The target is an addiction module antidote protein of the HigA family, from Gammaproteobacteria: MTMINPPHPGGLIAEYLEDYGVSLRALARDLDVSPSALSKVATGKTAISPDMALRLEAGLGIAARLWLAMQAAYDLSRARAVLDLSRVVPSPHTHNALTH

The starting binder is an antibody Fv, numbered sequentially along each chain: VH: QVQLVQSGAEVKKPGSSVKVSCKASGGTSNRMNVSWVRQAPGQGLEWMGGISQTVDDINYAQKFQGRVTITADESTSTAYMELSSLRSEDTAVYYCARMKRSRGSGGSGNIISFDIWGQGTTVTVSS VL: QSALTQPASVSASPGQSITISCTGTSSDVGALNYVSWYQQHPGKAPKLLIFDVSRRASGVSHRFSGSKSGNTASLTISGLQAEDEADYYCSSLAGPDIWVFGTGTKVTVL

The site spans the target's helices and loops. It offers an acidic patch at Glu15, Glu18 and Asp19, positive charges at Arg25 and Lys45, and exposed backbone around Leu17 and Val22. Binder residues are marked heavy or light, and each candidate is compared with the baseline, the best design so far. All structures and outcomes here are computed, and none has been confirmed by experiment.

## Candidate 1

Is heavy R31H + D57E + N59D + G109W a gain or a loss for binding?

Prediction: Seemingly a large loss, with no reliable pose. In the baseline, heavy Arg31 hydrogen-bonds to the target backbone at Leu17, Gly21 and Val22, while heavy Asp57 and Asn59 hold target Lys45. Histidine may be too short for the first job, and tryptophan may crowd heavy position 109, but the effects cannot be separated.

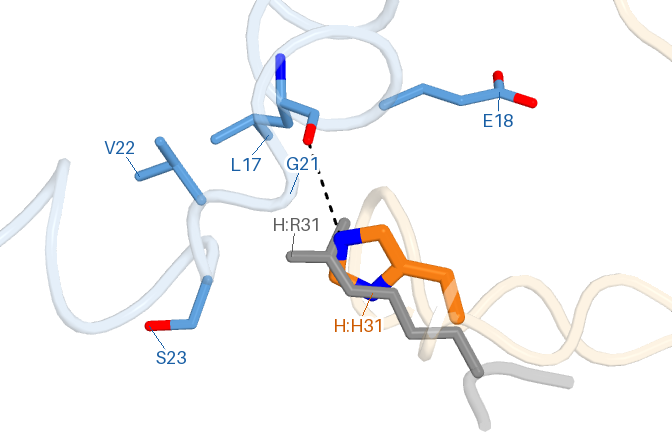
Heavy R31H near target Leu17, Gly21 and Val22, with the old side chain gray, the new one orange and target residues blue. Only one of the repeated predictions is pictured each time, with dashes for its possible hydrogen bonds; some don't hold up in repeat predictions, and the text doesn't count them.

## Candidate 2

After light Y34I, does binding go down?

Prediction: No, it stays about level. Light Tyr34 only grazes target Pro6 and Pro7, and isoleucine makes no lasting contact, so the ring seems to contribute little. Heavy Thr54 also slips off target Leu17. The baseline stands.

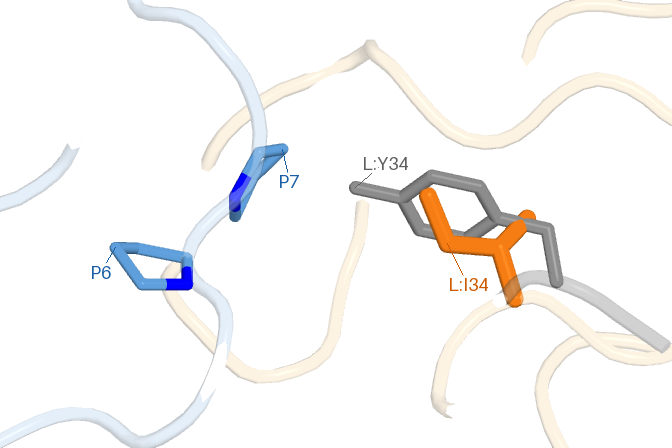
Light Y34I beside target Pro6 and Pro7.

## Candidate 3

What happens to affinity with heavy R31Y + T54D + S108I + light D97G?

Prediction: Affinity falls sharply, and the model cannot place the binder. Tyrosine cannot reproduce the several backbone hydrogen bonds of heavy Arg31, and heavy Asp54 would put a negative charge beside target Glu18. Either could matter, as could enlarging heavy Ser108, which rests against target Pro7, Gly11 and Leu12.

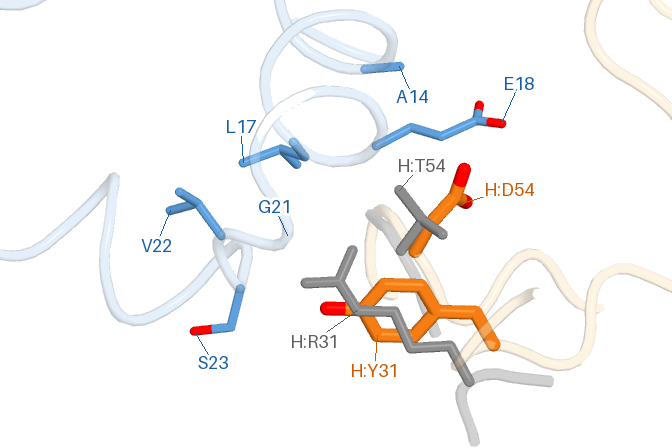
Heavy R31Y and T54D near target Leu17, Glu18 and Val22.

## Candidate 4

Is binding enhanced by heavy G106S?

Prediction: No, it is essentially unaltered. Glycine and serine both just brush target Met3 from the CDR-H3 loop, so the added hydroxyl finds no partner on the target. The baseline stays.

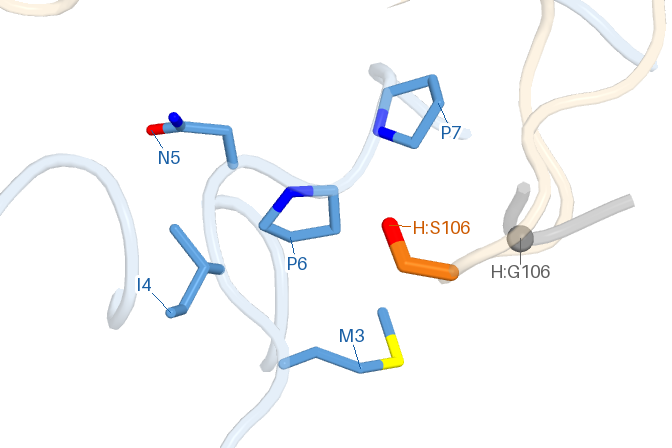
Heavy G106S by target Met3 through Pro7.

## Candidate 5

Would you call light N33D a gain or a loss?

Prediction: Seemingly neither; a wash. Light Asn33 lightly touches target Asn5, whereas aspartate hydrogen-bonds to it and forms a salt bridge with target Arg78. Those contacts do not explain the flat result, though exposed polar pairs often only repay the cost of shedding water. The edit is not kept.

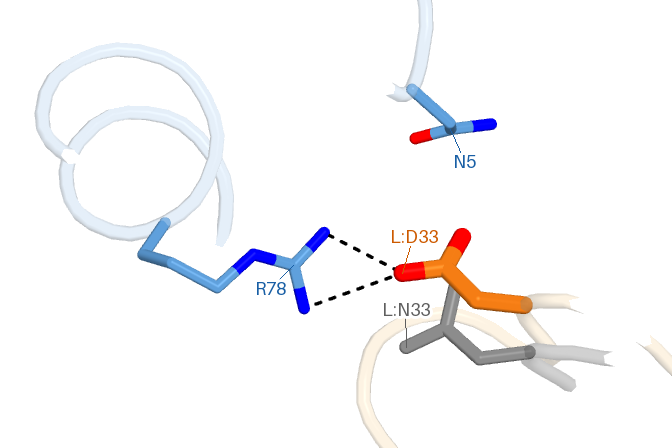
Light N33D with target Asn5 and Arg78.

## Candidate 6

Does binding drop after heavy D56E + R103K?

Prediction: No, it goes up instead. Heavy Asp56 lies against target Leu24, with a backbone hydrogen bond to Ser39. The longer glutamate gives up that bond but reaches target Arg25, adding packing and a salt bridge. Heavy Lys103 keeps the salt bridge to target Glu15 and now packs against it, as does heavy Arg101. The pair shares the credit and enters the baseline.

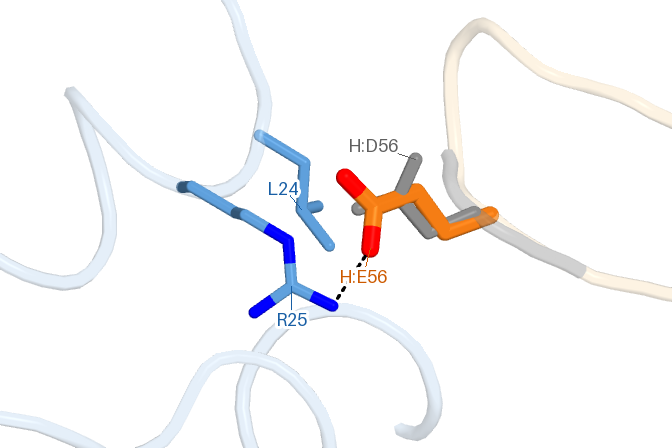
Heavy D56E with target Leu24 and Arg25.

## Candidate 7

How does affinity respond to heavy T54Q?

Prediction: Affinity falls steeply, leaving no trustworthy pose. Heavy Thr54, in CDR-H2, nestles against target Leu17 and Glu18. This lone edit suggests that the spot suits a short, branched side chain and accommodates the longer glutamine poorly.

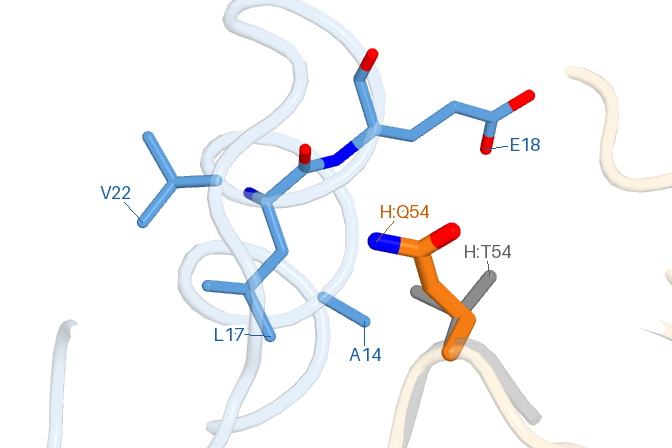
Heavy T54Q beside target Leu17 and Glu18.

## Candidate 8

Does heavy E56Q + K103N + G109N + light P96Q enhance binding?

Prediction: No, binding is greatly diminished, and no dependable pose emerges. Neutral amides cannot keep the salt bridges from heavy Glu56 to target Arg25 and from heavy Lys103 to target Glu15. That is a plausible cause, although replacing heavy Gly109 and light Pro96 could also reshape their loops.

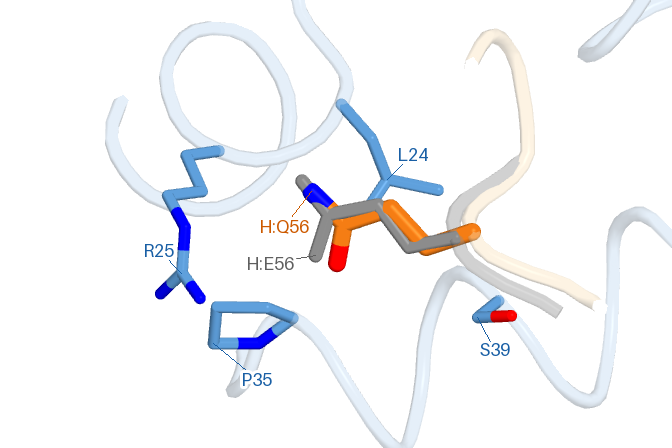
Heavy E56Q near target Leu24 and Arg25.

## Candidate 9

Is light D97Y a gain or a loss for binding?

Prediction: Seemingly a gain. Light Asp97, in CDR-L3, only skims target Thr43 and Lys45, whereas tyrosine settles against Thr43. The broad ring probably supplies useful packing, enough to outweigh a lost hydrogen bond between light Asn33 and target Asn5. The edit joins the baseline.

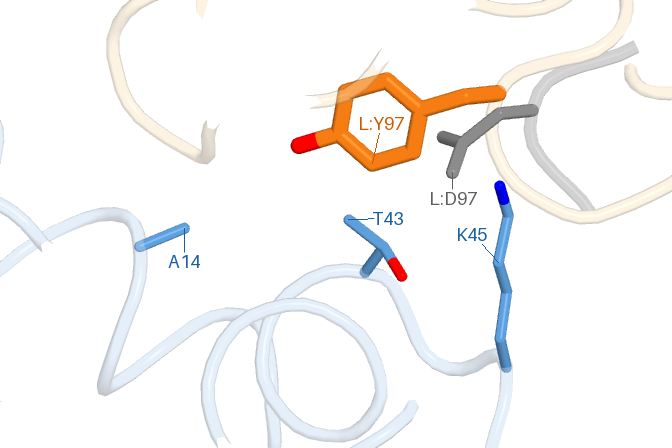
Light D97Y near target Thr43 and Lys45.

## Candidate 10

With heavy S52D + K103R + light A31N + Y97G, does binding go down?

Prediction: No, it rises. Heavy Arg103 bridges target Glu18 and Asp19, where lysine held Glu15. Heavy Asn33 and Thr54 gain hydrogen bonds to target Glu18, and heavy Val55 gains packing on target Ala42. Light Asn31 merely brushes target Asn5 and Ala81, while heavy Asp52 and light Gly97 make no lasting contact.

The tyrosine's packing is gone, as are the contacts of heavy Arg31 with target Gly21 and heavy Arg101 with target Glu15. The richer network around Glu18 may more than compensate, but no edit is isolated. All four enter the baseline.

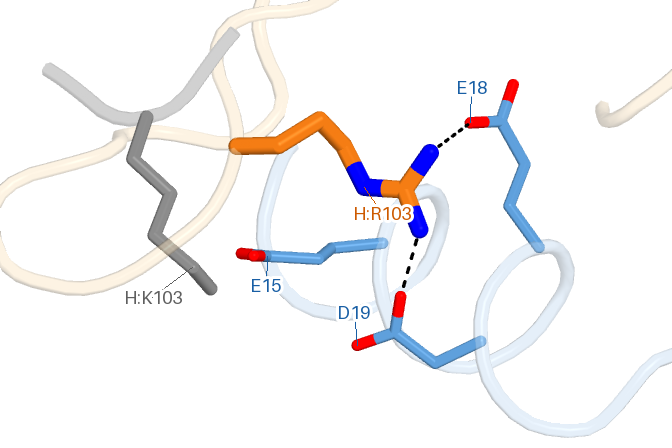
Heavy K103R with target Glu15, Glu18 and Asp19.

## Candidate 11

What happens to affinity when heavy R31K + light N33R is introduced?

Prediction: Affinity falls sharply, with no credible pose. Lysine keeps the charge of heavy Arg31 but lacks the broad guanidinium group that can span the target backbone at Leu17 and Val22. Light Asn33, which in this baseline hydrogen-bonds to target Asn5, becomes a bulky cation, so either edit may be responsible.

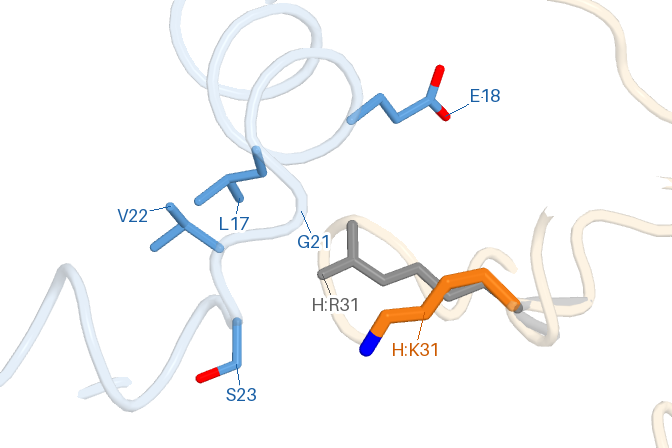
Heavy R31K, laid onto the baseline pose, near target Leu17 and Val22.

## Candidate 12

Is binding enhanced by heavy R31H + T54R + R103K + N110Q?

Prediction: No, it is much diminished. Heavy His31 has no stable hold on the target. Heavy Arg54 still packs against target Leu17 and Glu18 but loses the hydrogen bond to Glu18, and heavy Lys103 trades target Glu18 and Asp19 for Glu15. Heavy Gln110 leaves the backbone of target His8 to rest on Glu15. Unedited heavy Asn33, Val55 and Gly104 also lose contacts, suggesting a widely loosened interface.

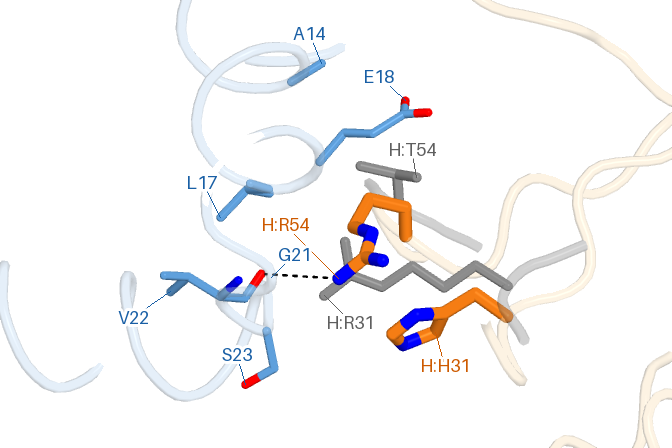
Heavy T54R and R31H near target Leu17, Glu18 and Val22.

## Candidate 13

Would you expect a gain or a loss from heavy R31K + D57S + R101T + G104H?

Prediction: Seemingly a large loss, and the binder's placement is uncertain. Besides replacing heavy Arg31, the edits remove the charges that pair heavy Asp57 with target Lys45 and heavy Arg101 with target Glu18. Histidine might also disturb the backbone hydrogen bond from heavy Gly104 to target Glu15.

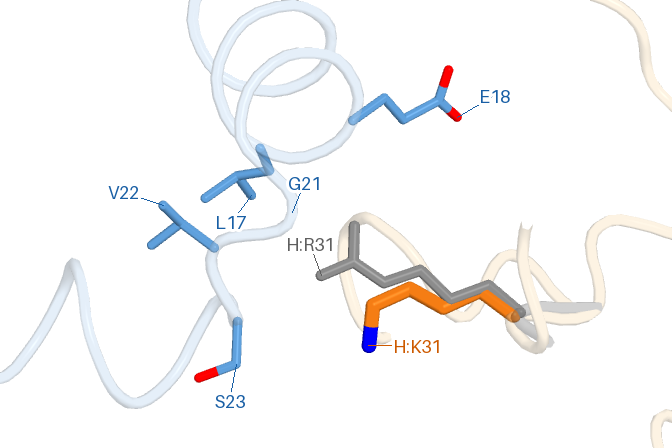
Heavy R31K, overlaid on the baseline pose, by target Leu17, Glu18 and Val22.

## Candidate 14

Does binding weaken after heavy G104S + light N31S + Y34A + P96K?

Prediction: Yes, severely, and the model settles on no pose. Light Pro96 sits against target Gly44 and Lys45, so lysine would bring like charges together. Serine may restrict the backbone at heavy position 104. Light Asn31 and Tyr34 make only glancing contacts and seem less likely causes.

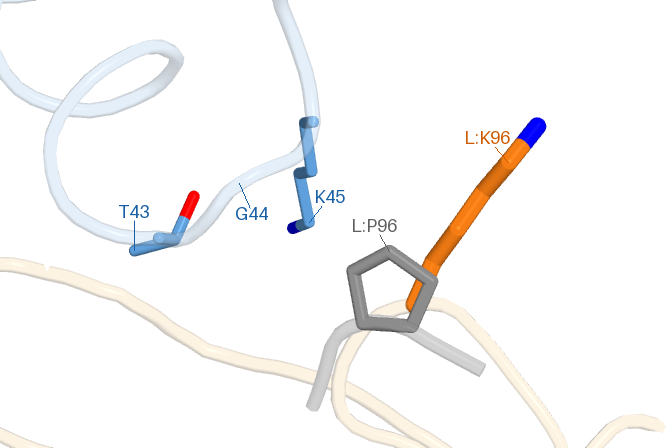
Light P96K, laid onto the baseline pose, beside target Gly44 and Lys45.

## Candidate 15

What does heavy V55I + R103K + G109P + I111S do to affinity?

Prediction: Affinity falls steeply, without a reliable pose. Heavy Val55 fits among target Ala14, Ala42 and Thr43, where isoleucine may be too large. Lysine may not sustain the bridges of heavy Arg103, and proline could bend CDR-H3. Heavy Ile111 has no steady target contact, so any effect there is probably indirect.

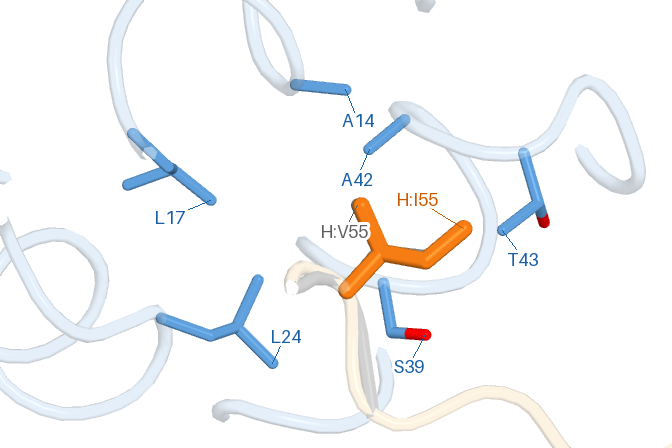
Heavy V55I, overlaid on the baseline pose, among target Ala14, Ala42 and Thr43.

## Candidate 16

Does heavy R103K + G109S enhance binding?

Prediction: No, binding is strongly diminished. Heavy Lys103 again takes target Glu15 in place of Glu18 and Asp19. Heavy Gly109 skims target Gly11, Ala14 and Glu15, while serine grazes only Pro7. Heavy Asn33, Gly104 and Ser108 lose their contacts with target Glu18, Glu15 and Pro7 respectively, though heavy Glu56 gains a backbone bond to Ser39. Lysine is part of the predicted gain in candidate 6, so its effect may depend on its surroundings, or the serine may be the cause.

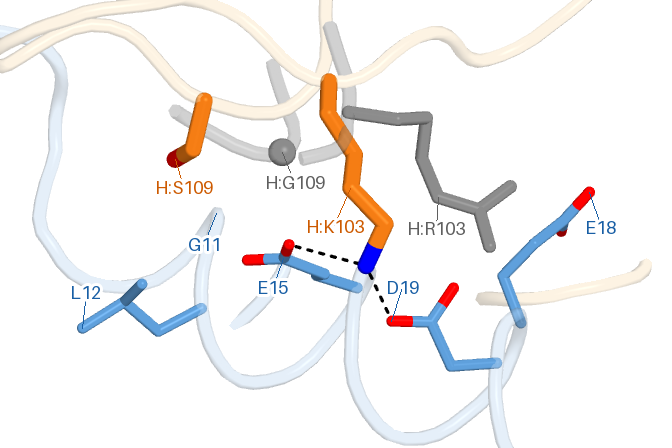
Heavy R103K and G109S near target Gly11, Glu15, Glu18 and Asp19.

## What the target wants

The best design is candidate 10: VH: QVQLVQSGAEVKKPGSSVKVSCKASGGTSNRMNVSWVRQAPGQGLEWMGGIDQTVEDINYAQKFQGRVTITADESTSTAYMELSSLRSEDTAVYYCARMKRSRGSGGSGNIISFDIWGQGTTVTVSS VL: QSALTQPASVSASPGQSITISCTGTSSDVGNLNYVSWYQQHPGKAPKLLIFDVSRRASGVSHRFSGSKSGNTASLTISGLQAEDEADYYCSSLAGPGIWVFGTGTKVTVL

It differs from the start by heavy S52D + D56E + light A31N + D97G, and is predicted to bind far better, with a confidently modelled interface.

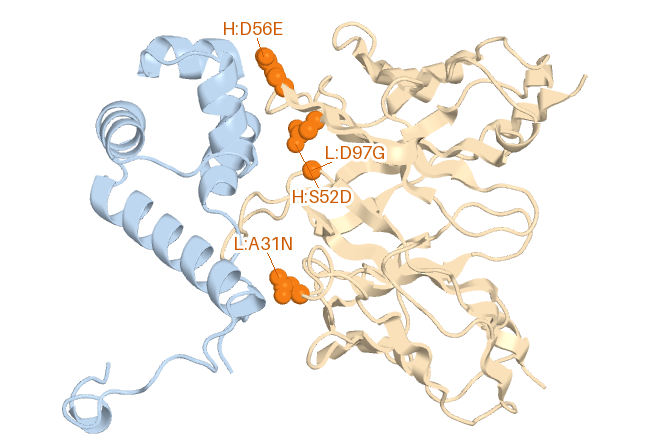
The final complex, with the target pale blue, the binder pale orange and side chains that differ from the start as orange spheres.

The predictions favor an interface carried mainly by the heavy chain. Heavy Arg101 and Arg103 meet the target's acidic Glu18 and Asp19, supported by hydrogen bonds from heavy Asn33 and Thr54. Acidic heavy Glu56 and Asp57 meet target Arg25 and Lys45, with heavy Asn59 assisting. Heavy Arg31 grips exposed target backbone, and compact heavy Thr54 and Val55 provide close packing. At the edges, light Asn33 holds target Asn5, and light Pro96 rests on target Gly44 and Lys45.

The predictions argue against lengthening heavy Thr54, where a single edit is enough for a large loss. They also discourage replacing heavy Arg31, Gly104 or Gly109 and neutralizing the salt bridges, although that evidence comes only from combined edits. Heavy position 106 and light position 34 appear more tolerant, and an extra polar contact at the rim does not by itself promise a gain.